Antibody Side Chains at a Helical Surface: a DUF2470 Domain as Target

The target is a DUF2470 domain-containing protein from Fusobacterium; the name marks a family whose function is not established. The sequence used may be one domain of a longer protein.

Target sequence: MKEKILNHMNSEHVESIIMYAEYYGKEKNIKTAKLVDLNDEYMVIEINGNKRINVNFIKKVTIDEIKYLLVEMSKEARNVLHPKS

The binder is an antibody Fv, a heavy-chain and a light-chain variable domain, and residues are numbered sequentially along each chain.

Starting sequences: VH: DVQLQESGPSLVKPSQTLSLTCSVTGDSITSDDWSWIRKFPGNRLEYMGYVGYRGSQFYNPSLKSRISITRDTSKNQYYLDLNSVTTEDTATYYCANFGFDYWGQGTLVTVSA VL: DIVLTQSPATLSVTPGNSVSLSCRASQSVYKSLHWYQQKSHESPRLLIKAANQRLSGIPSRFSGSGSGTDFTLSINSVETEDFGMYFCQQEDIDGVTFGGGTKLEIK

This is the structural model for those sequences.
């Protein structure tokens, strides 16, 4: 279950992982990002191959609910980082 | 305001490639992810996939062998190519942004011999 | 694969009466369930996001409720402009799916 989420996010949603690090993690100059671990409290993102950060989830959820929360967090990050005119 | 407009042929023959363009005005396509959705006769909606603001793609697994979604940032356009169409691909095709709060008007594409 | 089943397929109502539209998911989707209206020859219009969050500009007679597998769109005192198709939609990291729709029509 955790491994399925990690693999899917890293293969299909790299742009979201970058946004999580940028918006929630307050990181800059991100060229690459990889989701390396998660639990019911936070995810661990490796940035640029050399730095790991923890990004807290925005609400308390179960492991089974994380896959929906990741979409919600992606939408929030996008609205702030790339606002519409 | 952001506006999206689909363009392309209204009739495509079986086995050909269906190619559509979405023209975006009011914002740069580098500021969002851009999706294609289609509605079949009988009102069933199907999400087809997107092209991301950094150029990556996601495709519905049911279409993955036949679909390509690309973009041209200099023209502020993104594109759908659906290969090897059959009559079952007859639908109204919509472009839309990531959050589905901006949609094009839709374009009907009929696949018929 | 998540299946969204909407019921009823068609709902006939006299303007002024209230209705409830059902969307049931084949597995829990948490609150990641959204509602759209589509009138004839128009594009879908997002009404409610995340089960119960009405978008700005949507009349207060529309409300959403539910979580997990059972979701409801309520329309209090239906107006003639409300007739059309209503779709639910879910999304997770694996993709996006839509329900089959409910047609709201005048009785």
């Amino acid at each position: 279950m955790k491994e399925k989420i990690l693999n899917h996010m890293n293969s299909e949603h790299v742009e979201s992982i970058i946004m999580y690090a940028e918006y929630y993690g307050k990181e800059k100059n991100i060229k690459t990002a990889k989701l390396v671990d998660l639990n019911d409290e936070y995810m661990v993102i490796e940035i640029n191959g050399n730095k790991r950060i923890n990004v807290n989830f925005i609400k308390k959820v179960t492991i089974d609910e994380i896959k929906y929360l990741l979409v919600e967090m992606s939408k929030e990050a996008r609205n702030v980082l790339h606002p519409k005119s | 305001d952001v506006q999206l407009q689909e363009s392309g042929p209204s009739l495509v023959k079986p086995s050909q490639t269906l190619s559509l363009t979405c023209s975006v005005t009011g914002d740069s396509i580098t500021s969002d992810d851009w999706s294609w959705i289609r509605k079949f006769p009988g009102n069933r909606l199907e999400y087809m996939g997107y092209v991301g603001y950094r150029g990556s793609q996601f495709y519905n697994p049911s279409l993955k062998s036949r679909i390509s979604i690309t973009r041209d940032t200099s023209k502020n356009q993104y594109y759908l190519d659906l290969n090897s169409v059959t009559t079952e691909d007859t639908a109204t095709y919509y472009c839309a942004n990531f959050g589905f709060d901006y949609w094009g008007q839709g374009t009907l594409v009929t696949v018929s011999a | 694969d998540i299946v969204l089943t909407q019921s009823p397929a068609t709902l006939s109502v006299t303007p002024g009466n209230s209705v409830s539209l059902s969307c049931r998911a084949s597995q829990s989707v948490y609150k990641s369930l959204h509602w759209y209206q589509q009138k004839s020859h128009e594009s879908p219009r997002l009404l409610i996001k995340a089960a119960n969050q009405r978008l700005s500009g949507i009349p207060s007679r529309f409300s959403g409720s539910g979580s997990g597998t059972d979701f409801t769109l309520s329309i209090n005192s239906v107006e003639t402009e409300d007739f059309g198709m209503y779709f639910c939609q879910q999304e997770d990291i694996d993709g996006v799916t839509f329900g089959g729709g409910t047609k709201l029509e005048i009785k």

All structures and outcomes here are in silico predictions, read from a model's view of the interface; nothing has been measured.

The site is built mostly from helices, with a few loop residues at its edge. It has three kinds of surface. Target Glu12 and Glu15 form an acidic patch, which faces heavy-chain CDR-H2. Target Lys75, Arg78 and Lys84 form a basic patch, near heavy-chain Asp32, Asp33 and Phe98 and light-chain Glu91. Between target Ile5, Met9 and Leu70 lies a greasy area, which receives light-chain Ile93, while target Tyr68 meets several residues of light-chain CDR-L1. Each variant below is compared with the template, meaning the best design so far.

Variant 1 carries one change, D94F in light-chain CDR-L3. In the template, Asp94 makes only slight contact with target His8 and Lys67. The change is computed to be strongly favorable, and the variant becomes the template. Phe94 now lies against target Lys4, Ile5, His8 and Lys67. A likely reason is that a large aromatic ring covers mixed greasy and polar surface that the short acid leaves mostly open.

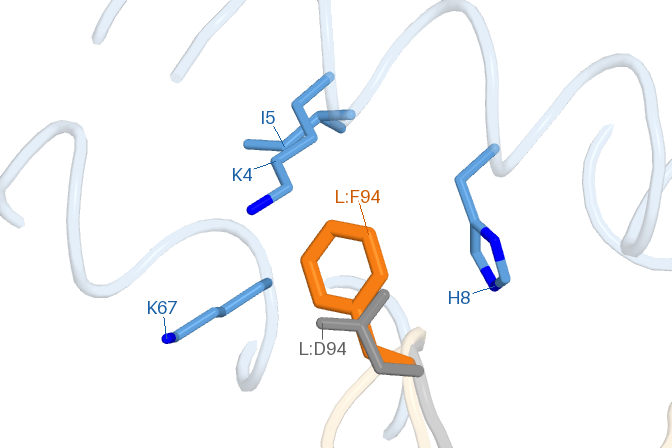
Light-chain D94F with target Lys4, Ile5, His8 and Lys67; the old side chain is gray, the new one orange and the target's residues blue. Dashes in these pictures mark polar contacts in a single prediction; the text follows the consensus of the predictions, so the two can differ.

Variant 2 makes the change R54A in heavy-chain CDR-H2. Arg54 hydrogen-bonds to target Glu15 through its backbone, and its side chain rests against Glu15 and Ile18. Computed binding is essentially neutral, so the template stays. Ala54 keeps the backbone hydrogen bond and some contact with Glu15 but gives up Ile18. The site probably does not depend much on the long arginine side chain.

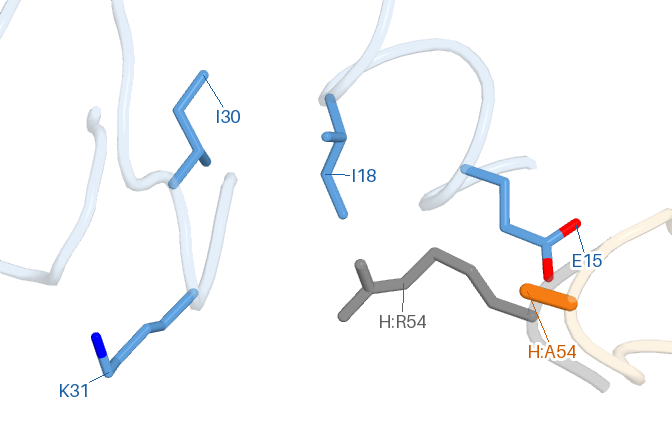
Heavy-chain R54A with target Glu15, Ile18, Ile30 and Lys31.

Variant 3 combines three light-chain changes: S28I and V29A in CDR-L1, and I93F in CDR-L3. Ser28 offers a backbone hydrogen bond to target Tyr68, and Val29 sits against the same tyrosine. Ile93 nestles among target Ile5, His8, Met9, Lys67 and Leu70, with backbone hydrogen bonds to His8, His13 and Lys67. Together the changes are computed to be strongly unfavorable, and the template is kept. The model places none of the new residues reliably, so their contacts cannot be read and the blame cannot be divided. One possibility is that phenylalanine is too bulky for the space isoleucine fills.

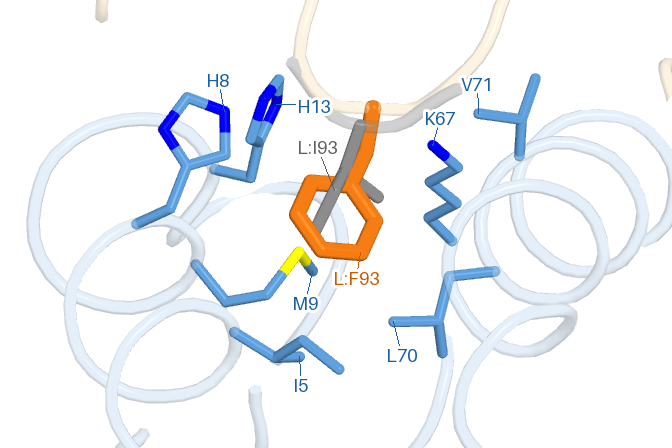
Light-chain I93F with target Ile5, His8, Met9, His13, Lys67, Leu70 and Val71.

Variant 4 returns to heavy-chain position 54 with R54I. The template's Arg54 has the contacts already described, to target Glu15 and Ile18. Again the prediction is neutral, and the template does not move. Ile54 touches target Val14 and Glu15, but its backbone hydrogen bond to Glu15 is gone, as are those of neighboring Tyr53 and Gly55. That a greasy side chain does about as well as arginine or alanine suggests that this position is tolerant.

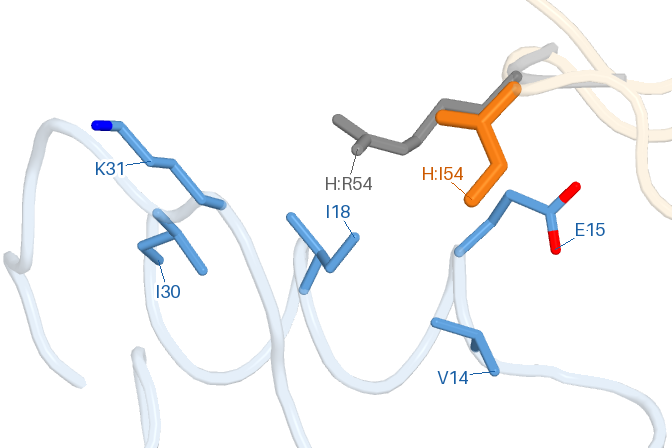
Heavy-chain R54I with target Val14, Glu15, Ile18, Ile30 and Lys31.

Variant 5 has the change D27S in heavy-chain CDR-H1. Asp27 lies at the rim, in slight contact with target Lys84. Removing its negative charge is computed to be neutral, and the template remains. Ser27 has the same slight contact. At such a distance the charge probably contributes little, even opposite a lysine.

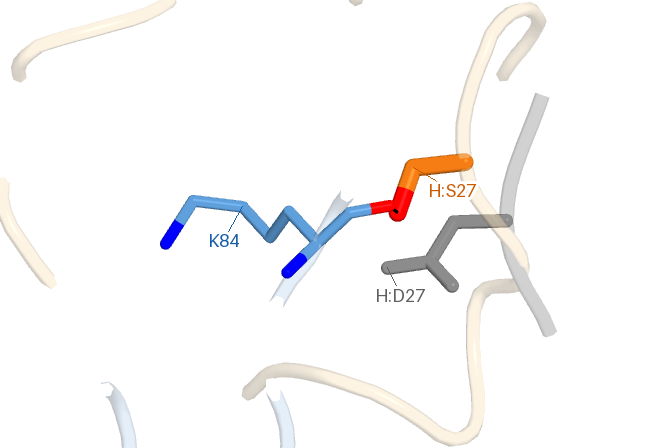
Heavy-chain D27S with target Lys84.

Variant 6 makes the change F98L in heavy-chain CDR-H3. The ring of Phe98 lies over target Ser74, Lys75 and Arg78. Here too the computed effect is neutral, and the same template goes forward. Leu98 has no lasting contact with the target, so the model appears to value the lost aromatic contact little. A new hydrogen bond from light-chain Gln27 to target Lys67 may offset part of the loss.

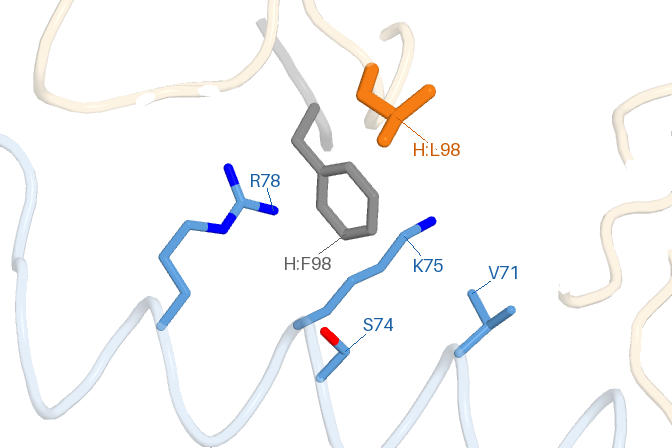
Heavy-chain F98L with target Val71, Ser74, Lys75 and Arg78.

Variant 7 joins heavy-chain Y102Q in CDR-H3 with light-chain V29I in CDR-L1 and D92M in CDR-L3. Tyr102 rests on target Lys84, Val29 on target Tyr68, and Asp92 on target Lys67 and Tyr68. The combination is computed to be strongly unfavorable, leaving the template in place. No new residue has a dependable position, so the contacts do not explain the drop. Replacing a polar residue beside Lys67 with greasy methionine may be part of it, but no single change can be held responsible.

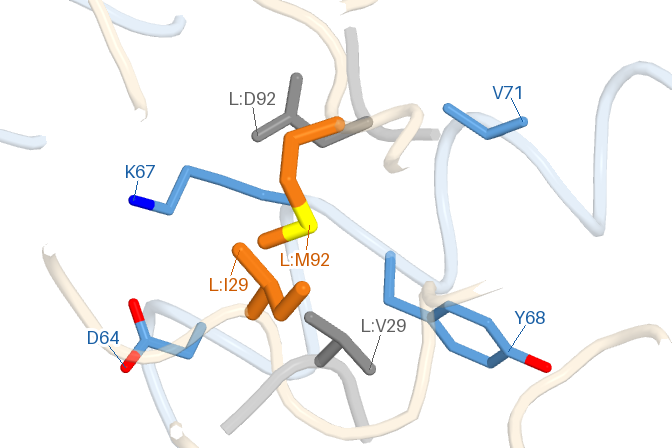
Light-chain D92M and V29I with target Asp64, Lys67, Tyr68 and Val71.

Variant 8 changes light-chain CDR-L3 by Q90F. Gln90 just reaches target Tyr68. Although the new residue is much larger, the outcome is computed to be neutral, and the template stands. Phe90 does settle against Tyr68, while heavy-chain Phe58 loses contact with target His13 and Phe98 with Ser74. Added aromatic contact in one place may be balanced by losses in another.

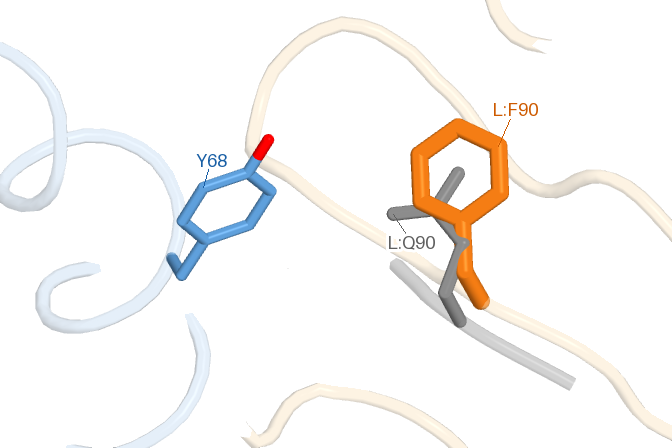
Light-chain Q90F with target Tyr68.

Variant 9 has the single change D92N in light-chain CDR-L3. Asp92 lies against target Lys67 and Tyr68. The change is computed to be favorable, and this variant is the new template. Asn92 touches the same two residues, so the contacts do not explain the gain. What can be said is that a neutral, polar side chain of nearly the same size suits the spot, and that a negative charge is not needed beside Lys67.

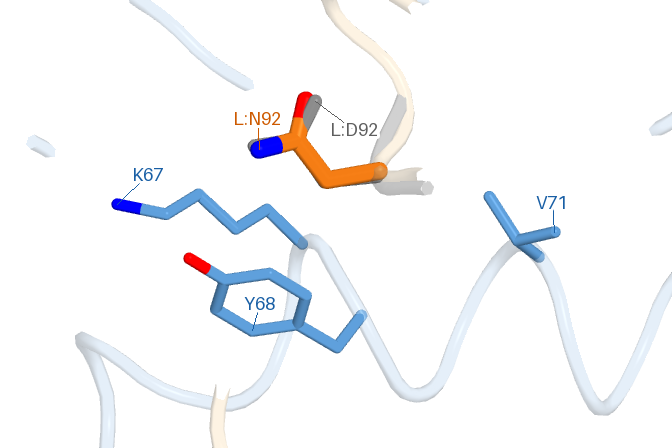
Light-chain D92N with target Lys67, Tyr68 and Val71.

Variant 10 makes the change Y30F in light-chain CDR-L1, removing one hydroxyl group. Tyr30 lies against target Val61, Glu65 and Tyr68. By itself the change is computed to be neutral, so the template is unchanged. Phe30 touches the same three residues. The ring probably does most of the work here, and the hydroxyl little.

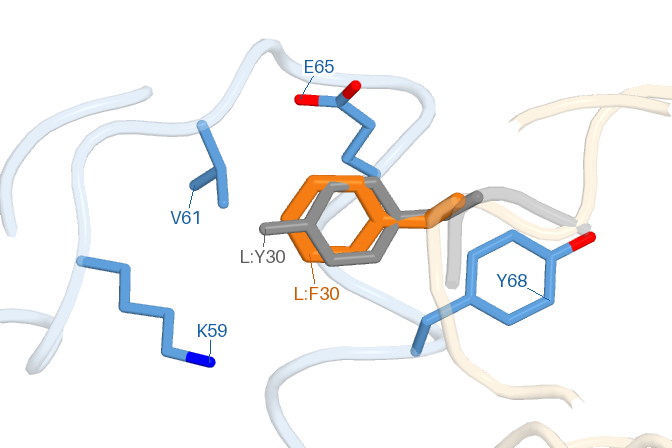
Light-chain Y30F with target Lys59, Val61, Glu65 and Tyr68.

Variant 11 combines heavy-chain Y50R and G55L, both in CDR-H2, with light-chain I93F in CDR-L3. Tyr50 hydrogen-bonds to target His13 and rests on it, Gly55 gives a backbone hydrogen bond to target Glu15, and Ile93 fills its greasy site. The set is computed to be strongly unfavorable, and the template is retained. Arg50 only grazes His13, and Leu55 has no lasting contact. Phe93 keeps backbone hydrogen bonds to His8 and His13, but its ring shifts toward target Val71 and Ser74 and leaves Ile5. Each change disturbs an existing contact, and their shares cannot be separated.

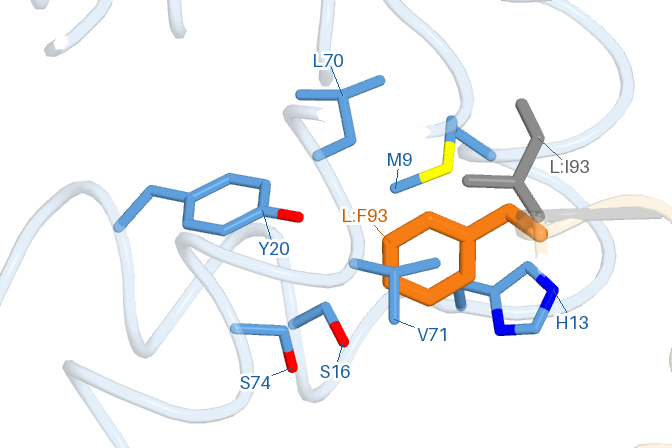
Light-chain I93F with target Met9, His13, Ser16, Tyr20, Leu70, Val71 and Ser74.

Variant 12 brings together heavy-chain S31R in CDR-H1, heavy-chain F58S in CDR-H2 and light-chain Y30F in CDR-L1. Ser31 makes slight contact with target Arg78, His82 and Lys84; Phe58 lies on His8 and Glu12; Tyr30 is as described above. The trio is computed to be favorable and becomes the template. Arg31 rests on His82, Ser58 hydrogen-bonds to Glu12, and Phe30 touches Asp64, Glu65 and Tyr68. Small, polar serine may suit acidic Glu12 better than a greasy ring does, but F58S is not isolated, so the credit stays shared.

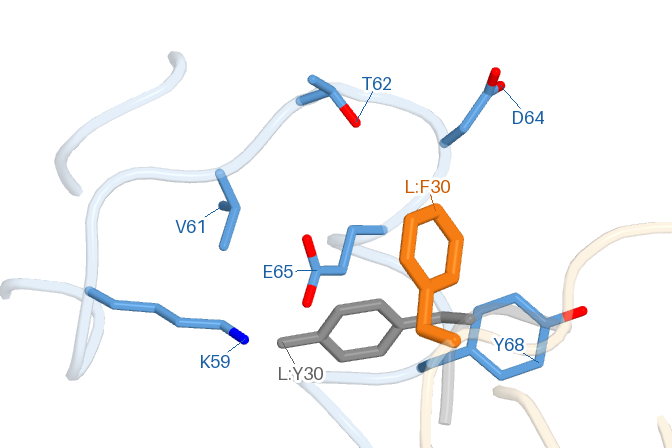
Light-chain Y30F with target Lys59, Val61, Thr62, Asp64, Glu65 and Tyr68.

Variant 13 makes the change F30G in light-chain CDR-L1, taking away the whole side chain. Phe30 covers target Asp64, Glu65 and Tyr68. The change is computed to be unfavorable, and the template holds. Gly30 has no lasting contact with the target. The likely reason is simple: without a ring, this contact surface is lost.

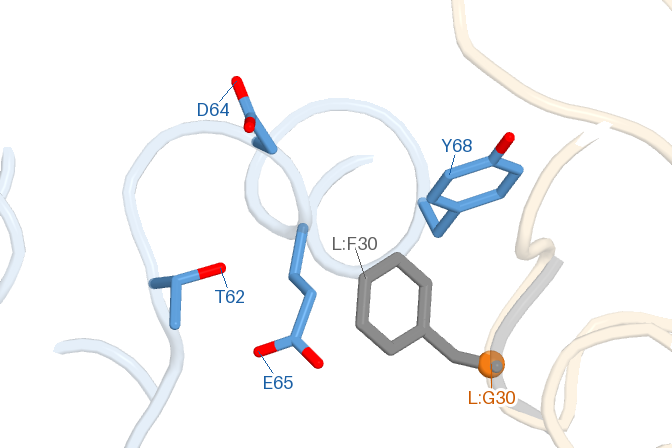
Light-chain F30G with target Thr62, Asp64, Glu65 and Tyr68.

Variant 14 has one change, I93L in light-chain CDR-L3, which swaps two greasy side chains of equal size but different branching. Ile93 has the contacts given for variant 3. The swap is computed to be unfavorable, and the template is not replaced. Leu93 keeps every backbone hydrogen bond and most side-chain contacts but loses target Ile5. The site seems to be selective for shape as well as greasiness.

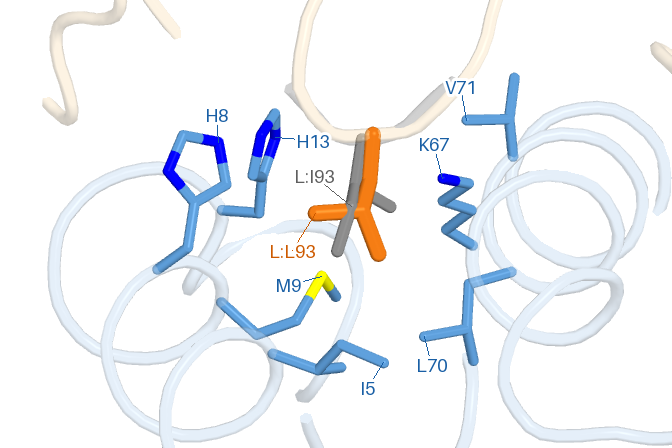
Light-chain I93L with target Ile5, His8, Met9, His13, Lys67, Leu70 and Val71.

Variant 15 combines heavy-chain D32Q in CDR-H1 with light-chain F30W in CDR-L1 and F94E in CDR-L3. Asp32 forms a salt bridge with target Lys84, Phe30 covers Asp64, Glu65 and Tyr68, and Phe94 lies on Lys4, Ile5, His8 and Lys67. The three are computed to be strongly unfavorable, and the template survives. Gln32 has only slight contact with Lys84, Trp30 spreads over Lys59, Val61, Glu65, Tyr68 and Leu69, and Glu94 touches only His8. Lost charge pairing and lost aromatic cover are both plausible causes, but they are not separated here.

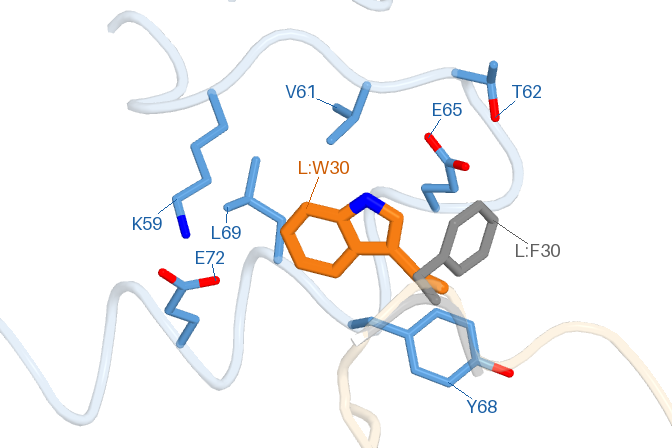
Light-chain F30W with target Lys59, Val61, Thr62, Glu65, Tyr68, Leu69 and Glu72.

Variant 16 makes the change R31S in heavy-chain CDR-H1, restoring the starting residue. Arg31 rests on target His82. The result is computed to be neutral, and the template is not displaced. Ser31 still touches His82. The long, charged side chain therefore seems unnecessary for the advantage of variant 12.

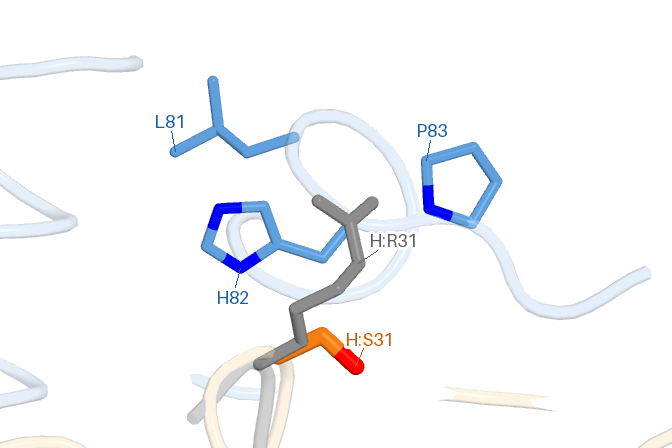
Heavy-chain R31S with target Leu81, His82 and Pro83.

The overall best design is variant 12. It differs from the start by heavy-chain S31R and F58S and by light-chain Y30F, D92N and D94F, and it is computed to be strongly favorable against the start.

Final sequences: VH: DVQLQESGPSLVKPSQTLSLTCSVTGDSITRDDWSWIRKFPGNRLEYMGYVGYRGSQSYNPSLKSRISITRDTSKNQYYLDLNSVTTEDTATYYCANFGFDYWGQGTLVTVSA VL: DIVLTQSPATLSVTPGNSVSLSCRASQSVFKSLHWYQQKSHESPRLLIKAANQRLSGIPSRFSGSGSGTDFTLSINSVETEDFGMYFCQQENIFGVTFGGGTKLEIK

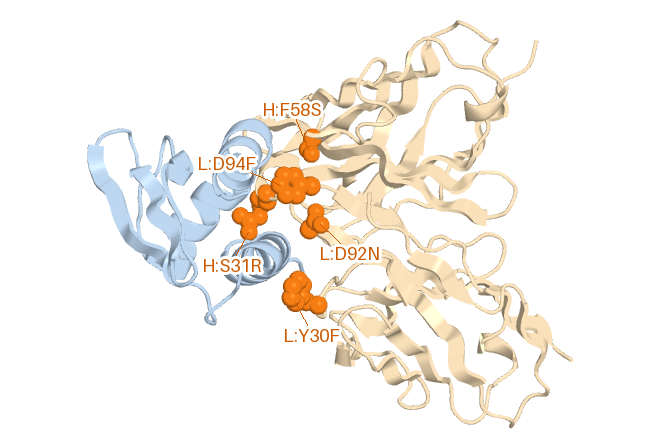
The whole final complex, with the target pale blue, the binder pale orange and the side chains that differ from the start shown as orange spheres.

What does this target want from a binder? The predictions favor a light chain that covers the greasy and aromatic surface closely. At light-chain 94 they favor a large aromatic residue over aspartate, and the poor result with glutamate agrees, though it came with other changes. At light-chain 93 they favor isoleucine: leucine alone is unfavorable, and phenylalanine appears only in strongly unfavorable combinations. At light-chain 30 they favor a ring, with tyrosine and phenylalanine about equal and glycine worse; tryptophan remains unresolved. At light-chain 92 they favor asparagine over aspartate, while methionine is doubtful.

On the heavy chain, the modelled interface pairs acids with the target's basic patch, notably Asp32 with Lys84 and Asp33 with Arg78. Keeping Asp32 seems prudent, though its loss was never tested alone. Opposite target Glu12 and Glu15, CDR-H2 offers backbone hydrogen bonds and small polar groups; Ser58 fits this pattern, without separate proof. Tyr50 and Gly55 are best left alone until each is examined singly. Heavy-chain positions 27, 31, 54 and 98 appear tolerant of the changes described, so they are less promising places to seek large gains.

The predictions warn most clearly against emptying light-chain 30 or reshaping light-chain 93. They also show that more contact is not always better: Phe90 gains a neighbor without improving the computed result.